Scientist: The target is a HAD-superfamily hydrolase (subfamily IA, variant 3) from Alteromonadales: MNINTQLIIFDCDGVVIDSEVISAKVLIDKLALLGACIDMAFVQQHFLGCQFSTVADKVQRLLAITLPEQFEAEYRQQLLIEFEHNLTVTDGIKSILADLKVPYCIATSSSLPRTTRALEVVGLTDVFGSNVFTASEVKRGKPAPDLFLHAAKSMGIEPQHCLVIEDSFFGVSAAVAAKMQVIHYIGGGHIVDNVSDELHPVSQAYPEINVLSHWRHFNRLMPALCVDTEYKG

The starting design is an 87-residue minibinder: SAMARWLQMMIDNFRIAIHEAGRKNPEKPAEYDEAMRRLNEIERKLNAARQSELPGIRDELYELMADVAFAFELDAGELEHKLLTPQ

This is the structural model for those sequences.
Amino acid sequence: MNINTQLIIFDCDGVVIDSEVISAKVLIDKLALLGACIDMAFVQQHFLGCQFSTVADKVQRLLAITLPEQFEAEYRQQLLIEFEHNLTVTDGIKSILADLKVPYCIATSSSLPRTTRALEVVGLTDVFGSNVFTASEVKRGKPAPDLFLHAAKSMGIEPQHCLVIEDSFFGVSAAVAAKMQVIHYIGGGHIVDNVSDELHPVSQAYPEINVLSHWRHFNRLMPALCVDTEYKG
Amino acid sequence: SAMARWLQMMIDNFRIAIHEAGRKNPEKPAEYDEAMRRLNEIERKLNAARQSELPGIRDELYELMADVAFAFELDAGELEHKLLTPQ
């Protein structure tokens, strides 16, 4: 039991905003136009967290196809359109943010302009304010602890009093390296139950880390961090 | 133990990834040699470890992963997939 949490550090993509599902869907749709059919489970297994150049190389190798010269540009164009029109938060996160009684922030591998725009689209700009920290502010990205340590320092909270909520193996590893508490969030739209192995790689490496499958379970998992809904005044 | 077997699998996969990074970056022989030396030391520690020492060895391995990803400018997501793919 960790009763002295004083700061929550949220990863952004796949934790606060459901951006990974959109990126995956655009890729799936564009590949279908080329006759290559993949699904969300395939994207999760092979491409999640990868730079586009890596994704393009793997797609051509794994699916035995040649990507048109314009493929990356068309993918990025469609992704921008989909973000502006269809980006949503992960289900339930807004209610949790309204109920938290400790400070919180975002620590993300995404750029500040992208993250700022995403938060605007989903209506969370004022909720996070200036408490958004990006990998460009540190030397090493995940799995190094640098980003999470930077966020904690900027918020004035010691690592042992921080709780990180992360969806990726390297993100969880970064939080552990930072000596922080961590919850493994698996409720993003890009995560599918056909990872039929009940022993997720994070759970195998860190069996002690709690798993959060949907934000509606957060209050039961961390009741000390949430306001009492009976107290309205 | 289950964690010791998990860590050995991670070391085995990581060795392959370091070899690949070295082949793609022949101008960085010192970084390759240092990464391999540190990995071999971690493996030696793992082979001699008691259960209580495993979390520390895990932490050393993950620090090396971060250093290697930085030194060779690796795609973190691709490295993660390589490390977690059963062989």

Where do they meet?

Colleague: Everything we say about structures and binding comes from computed predictions, not measurements. Binder helices 1, 3 and 4 gather around the target's Phe169 and Phe170. Helix 1 also reaches target Gln204 and Ala205, helix 3 follows the target loop from Lys139 to Ala144, and helix 4 meets the stretch from Gln45 to Lys58.

Scientist: Binder Glu63 forms a salt bridge with target Arg140, and Ala66 rests on target Pro143 and Ala144. Would E63D with A66L improve our hit?

Colleague: No, a large predicted setback, with no reliable bound arrangement. Leucine may be too bulky against that loop, though the two swaps aren't separated here.

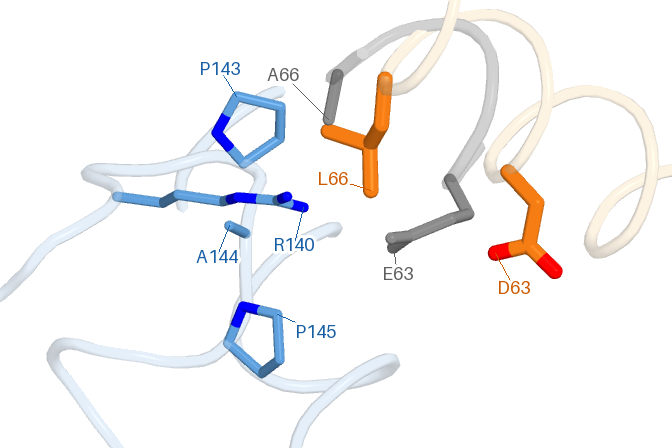
A66L and E63D, with old side chains gray, new ones orange, and target Arg140, Pro143 and Ala144 blue. Only one of the repeated predictions is pictured each time, with dashes for its possible hydrogen bonds; some don't hold up in repeat predictions, and the text doesn't count them.

Scientist: Binder Glu78 touches target Thr54 and pairs with Lys58, while Leu84 lies against target Phe169 and Pro201. Is the E78V, L84W variant a stronger or weaker candidate?

Colleague: Much weaker, it seems; the prediction can't place it confidently. Valine gives up a charge pair and tryptophan adds bulk, and either could be responsible.

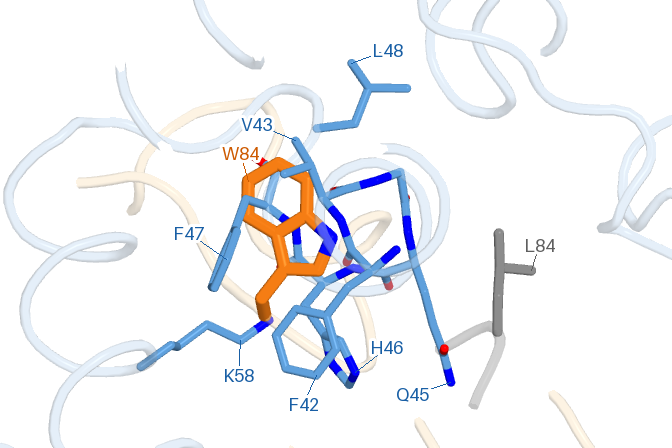
L84W laid onto the earlier pose, with target His46, Phe47 and Leu48.

Scientist: Binder Phe70 leans on target Lys139 and Arg140. Binder His81 touches target His46 and hydrogen-bonds to the backbone of Gln45 and Leu48. Could F70Q with H81S give a tighter hold?

Colleague: No, a far looser hold is expected, and no dependable pose emerges. Glutamine may cover the loop poorly, or serine may be too short to reach those backbone groups.

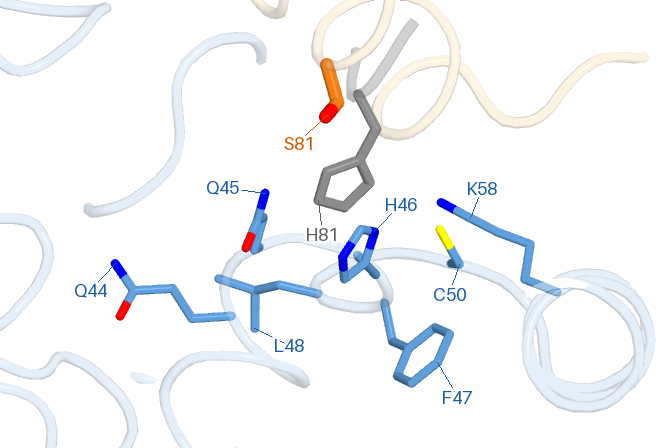
H81S superimposed on the earlier pose, with target Gln45, His46 and Leu48.

Scientist: Binder Trp6 contacts target Phe169, Gln204 and Ala205. Does W6L make a better binder when combined with E78D, which shortens the partner of target Lys58?

Colleague: Yes, it's predicted to, and this becomes the current lead. Leu6 keeps those contacts and adds target Pro201, while binder Ala2 and Met3 settle on the target. Asp78 hydrogen-bonds to target Gln51 and Thr54, as binder Asp75 lets go of its bonds to them. Smaller side chains may allow closer seating, but neither swap can take sole credit.

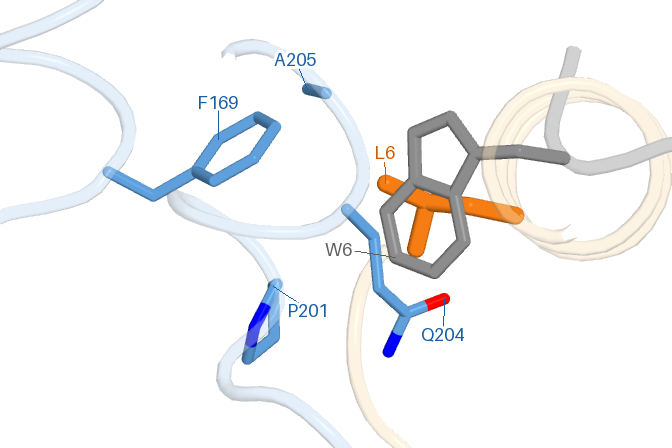
W6L beside target Phe169, Pro201, Gln204 and Ala205.

Scientist: Is L84W alone, replacing the leucine against target Phe169 and Pro201, predicted to improve on that lead?

Colleague: No, a big step backward, with no convincing placement. Both variants carrying this tryptophan fare badly, which suggests the space suits leucine but can't take a double ring.

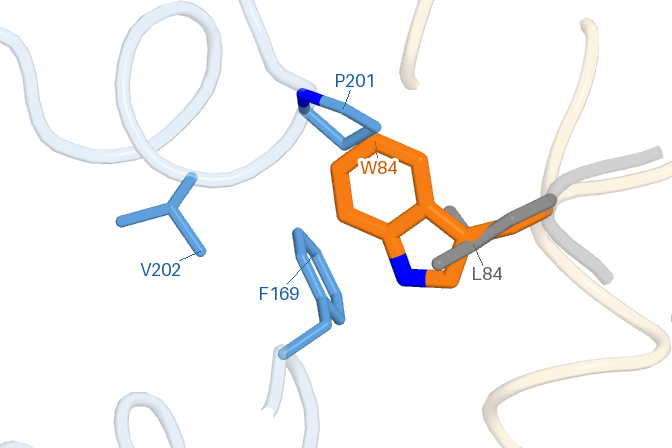
L84W laid onto the earlier pose, with target Phe169, Pro201 and Val202.

Scientist: What happens to binding with F70D, where the ring lies along target Lys139 and Arg140?

Colleague: Predicted binding deteriorates sharply, and the pose becomes uncertain. An acid looks attractive beside two positive residues, but lysine and arginine also have long hydrocarbon stems. Phenylalanine probably covers those in a way aspartate can't.

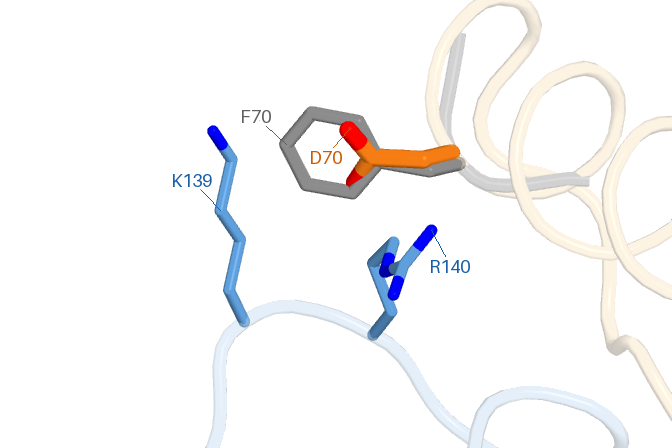
F70D overlaid on the earlier pose, with target Lys139 and Arg140.

Scientist: Back to binder Ala66, on target Pro143 and Ala144. Would trading the current lead for the A66D variant improve our hit?

Colleague: No, a major computed setback, without a trustworthy pose. Aspartate probably pushes a charge into a snug spot where it must shed water. The earlier leucine variant is also consistent with there being little room.

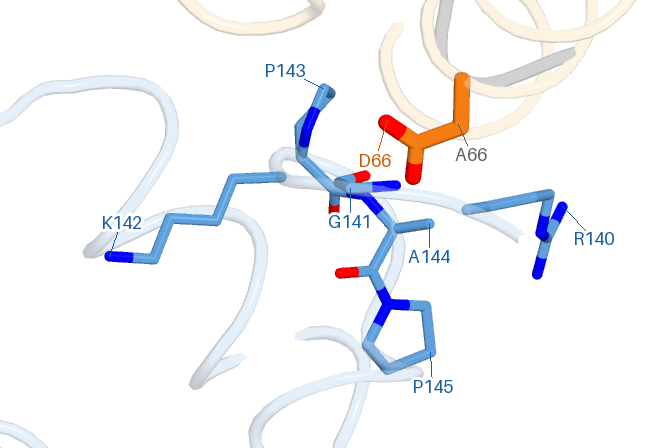
A66D on the earlier pose, with the target loop from Arg140 to Pro145.

Scientist: In the current lead, Met65 touches target Phe170. Would M65L make a stronger or weaker candidate?

Colleague: Far weaker, the prediction suggests, and it finds no settled arrangement. Both residues are hydrophobic, so shape is the likely issue. Slender, flexible methionine may fit against the ring where branched leucine can't.

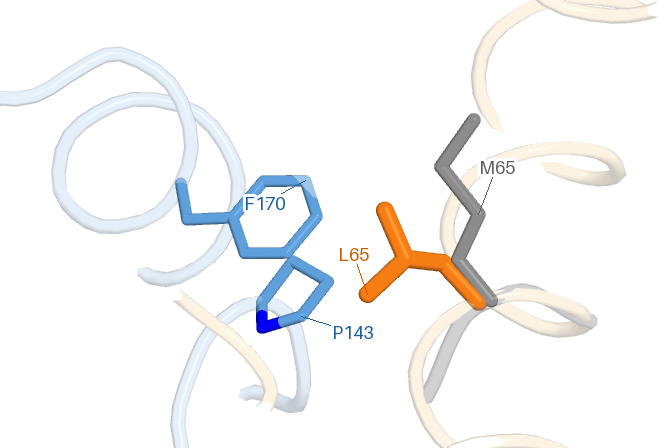
M65L laid onto the earlier pose, with target Pro143 and Phe170.

Scientist: Binder Ala76 also sits on target Phe170, and Gly77 just grazes target Gly49 and Cys50. Could A76K with G77Q tighten the hold?

Colleague: No, the modelled hold is much looser, with no clear docking position. Two tiny residues become long, polar ones, so crowding at either position is plausible.

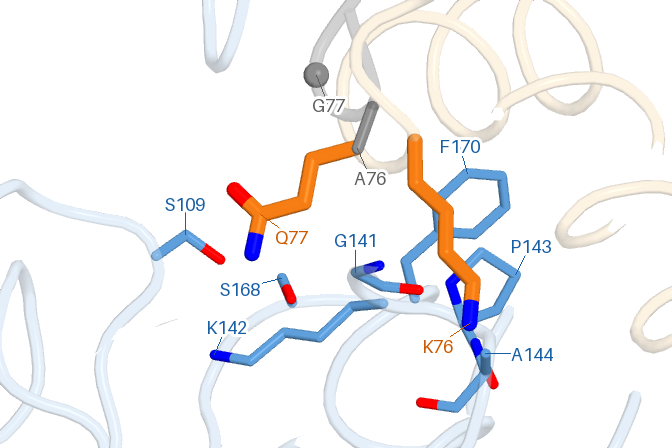
A76K and G77Q superimposed on the earlier pose, with target Lys142, Pro143, Ser168 and Phe170.

Scientist: Binder Leu6 contacts target Phe169, Pro201, Gln204 and Ala205, and Phe70 still covers target Lys139 and Arg140. Does L6P with F70K make a better binder?

Colleague: No, a far worse one by prediction, lacking a credible pose. Proline may disrupt helix 1, and lysine brings positive charge to an already positive loop. Either might be enough.

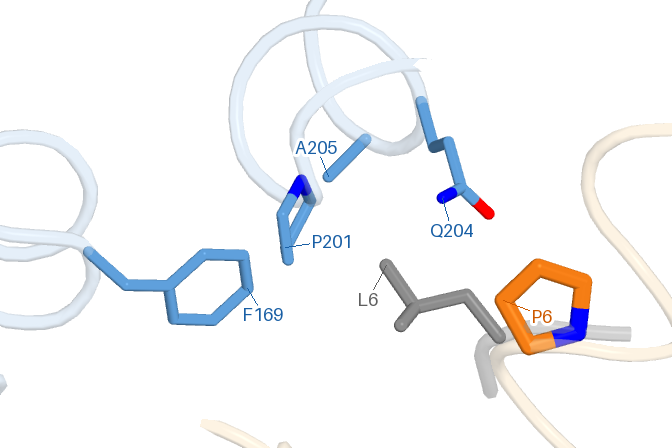
L6P overlaid on the earlier pose, with target Phe169, Pro201, Gln204 and Ala205.

Scientist: Binder Ala69 makes no consistent contact with the target. Is A69I predicted to improve on the current lead?

Colleague: Yes, an improvement, and it's carried forward with W6L and E78D. Ile69 reaches target Pro143 and Phe170, probably filling a hydrophobic gap that alanine leaves open. Nearby, binder Asp75 regains its hydrogen bonds to target Gln51 and Thr54, while Asp78 releases Gln51.

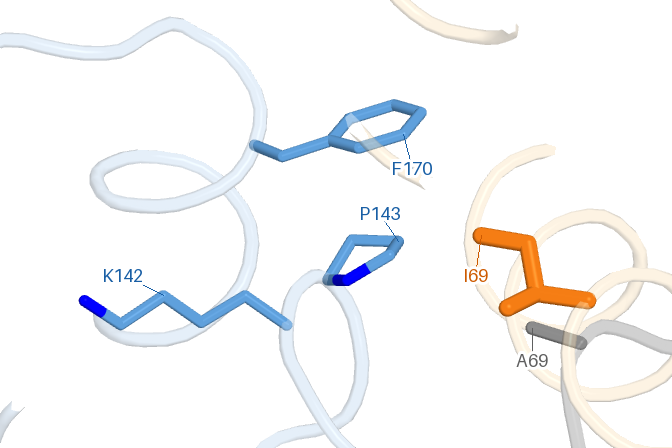
A69I beside target Lys142, Pro143 and Phe170.

Scientist: Binder Glu80 lies against target Phe169 and Phe170 and hydrogen-bonds to the latter's backbone. What happens with E80M?

Colleague: Binding is expected to deteriorate badly. Methionine still touches both phenylalanines, but the hydrogen bond disappears and binder helix 1 loses some packing. The carboxylate probably anchors the binder in a way that hydrophobic contact alone can't.

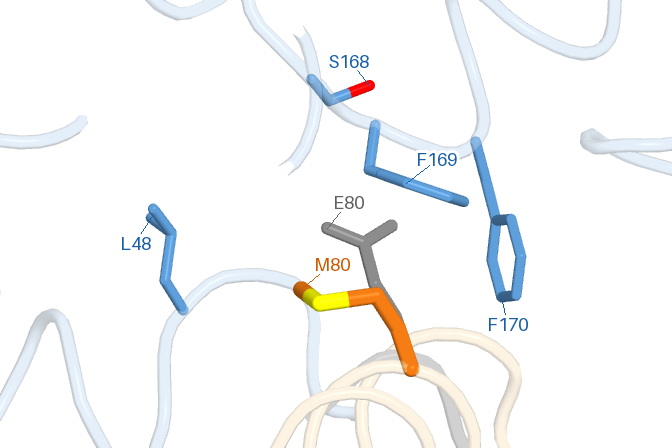
E80M with target Leu48, Ser168, Phe169 and Phe170.

Scientist: Binder Met3 rests on target Ala205. Would moving to the M3R variant improve our hit?

Colleague: No, a large setback in the prediction. Arg3 touches target Pro207 instead, and binder Ala2 leaves target Gln204. A charged group may suit this nonpolar edge poorly, though such modest contact changes don't explain the size of the drop.

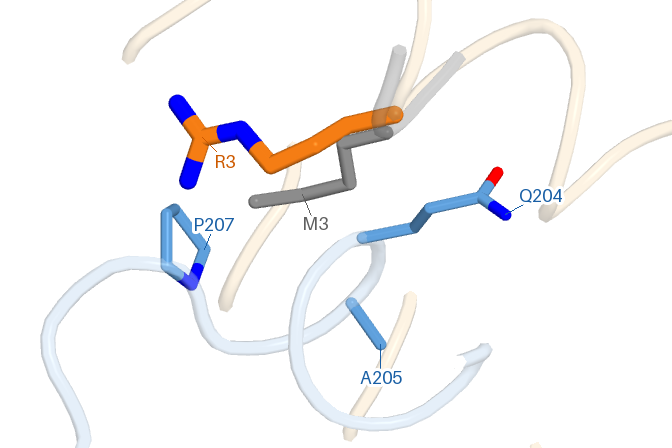
M3R beside target Gln204, Ala205 and Pro207.

Scientist: Binder Arg58 now contacts target Ala205 and Tyr206, hydrogen-bonding to the Ala205 backbone. Binder Asp78 touches target Thr54 and pairs with Lys58. Is R58P with D78E stronger or weaker?

Colleague: Weaker, as modelled. Pro58 has no lasting target contact, and binder Tyr62 leaves target Phe169, although binder Ile57 moves onto it. Glu78 hydrogen-bonds to target Gly49, Gln51 and Thr54. I suspect the lost arginine and a proline straining helix 3, but the swaps aren't isolated.

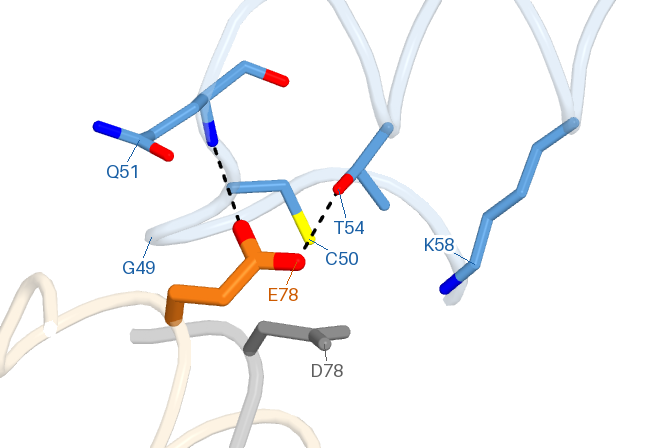
D78E with target Gly49, Gln51, Thr54 and Lys58.

Scientist: Binder Ala76 and Leu79 both press against target Phe170. Could A76E with L79E give a tighter hold?

Colleague: No, a much looser one is predicted, with no well-defined complex. Two acids probably make poor replacements for nonpolar groups around an aromatic ring, and they may repel each other too.

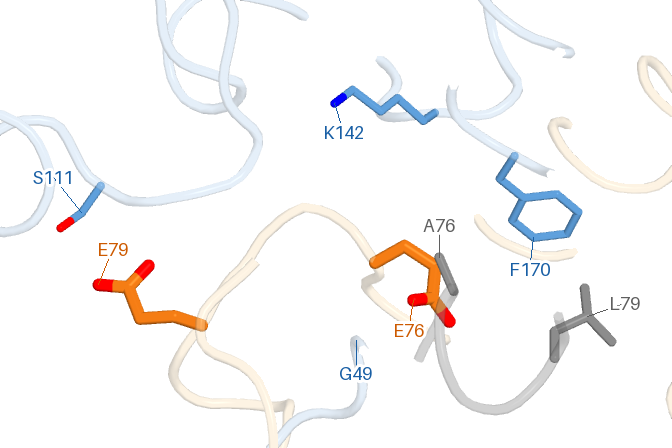
L79E and A76E laid onto the earlier pose, with target Gly49, Lys142 and Phe170.

Scientist: Binder Tyr62 contacts target Phe169, Ser173 and Tyr206. Does Y62V make a better binder?

Colleague: Yes, a far better one by prediction, so it becomes the current lead. Val62 touches target Pro143 and Ser173. Binder Asp78 recovers its bonds to target Gln51 as Asp75 loses some contact, and binder Glu63 gives up its salt bridge to target Arg140. Compact valine may let helix 3 sit more comfortably, though the contacts alone don't account for so large a gain.

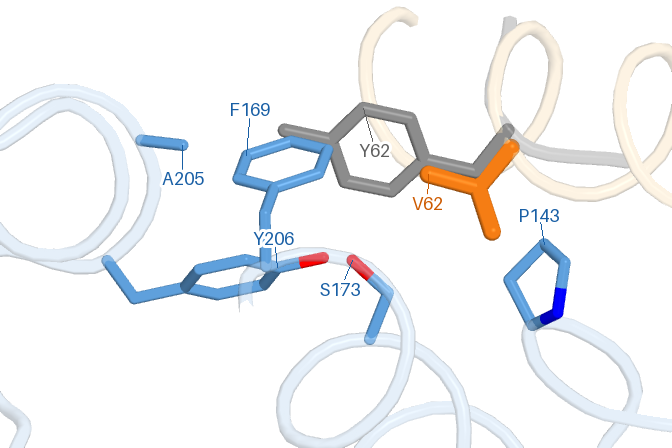
Y62V with target Pro143, Phe169, Ser173 and Tyr206.

Scientist: Which design is best overall?

Colleague: The one carrying W6L, Y62V, A69I and E78D, predicted to bind far better than the start and with a confidently modelled interface: SAMARLLQMMIDNFRIAIHEAGRKNPEKPAEYDEAMRRLNEIERKLNAARQSELPGIRDELVELMADVIFAFELDAGDLEHKLLTPQ

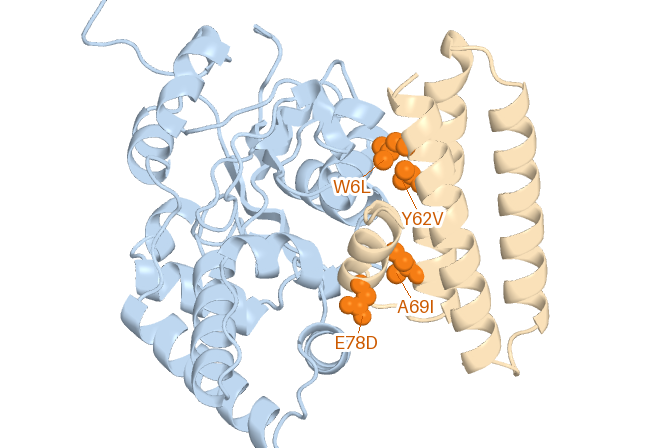
The final complex, with the target pale blue, the binder pale orange, and side chains that differ from the start as orange spheres.

Scientist: So what does this target want from a binder?

Colleague: The predictions favor closely fitted hydrophobic cover for its two phenylalanines. Binder Met65, Ile69, Ala76, Leu79 and Leu83 surround target Phe170, while binder Met10 and Leu84 meet Phe169. Along the target's Lys139 to Ala144 loop, they favor compact valine at binder position 62, tiny alanine at 66, isoleucine at 69 and an aromatic ring at 70. Binder Met3 and Leu6 supply nonpolar contact around target Ala205.

They also favor polar side chains that reach the target's backbone. The clearest case is binder Glu80, which bonds to target Phe169 in the best design. Binder Arg58, Asp78 and His81 make similar bonds, though no variant isolates their value.

What they argue against is extra bulk at binder position 84, leucine at 65, tyrosine at 62, acids at 66 or 70, arginine at 3 and methionine at 80. Less certainly, because those swaps come in pairs, they disfavor prolines in the helices and charges at 76 and 79.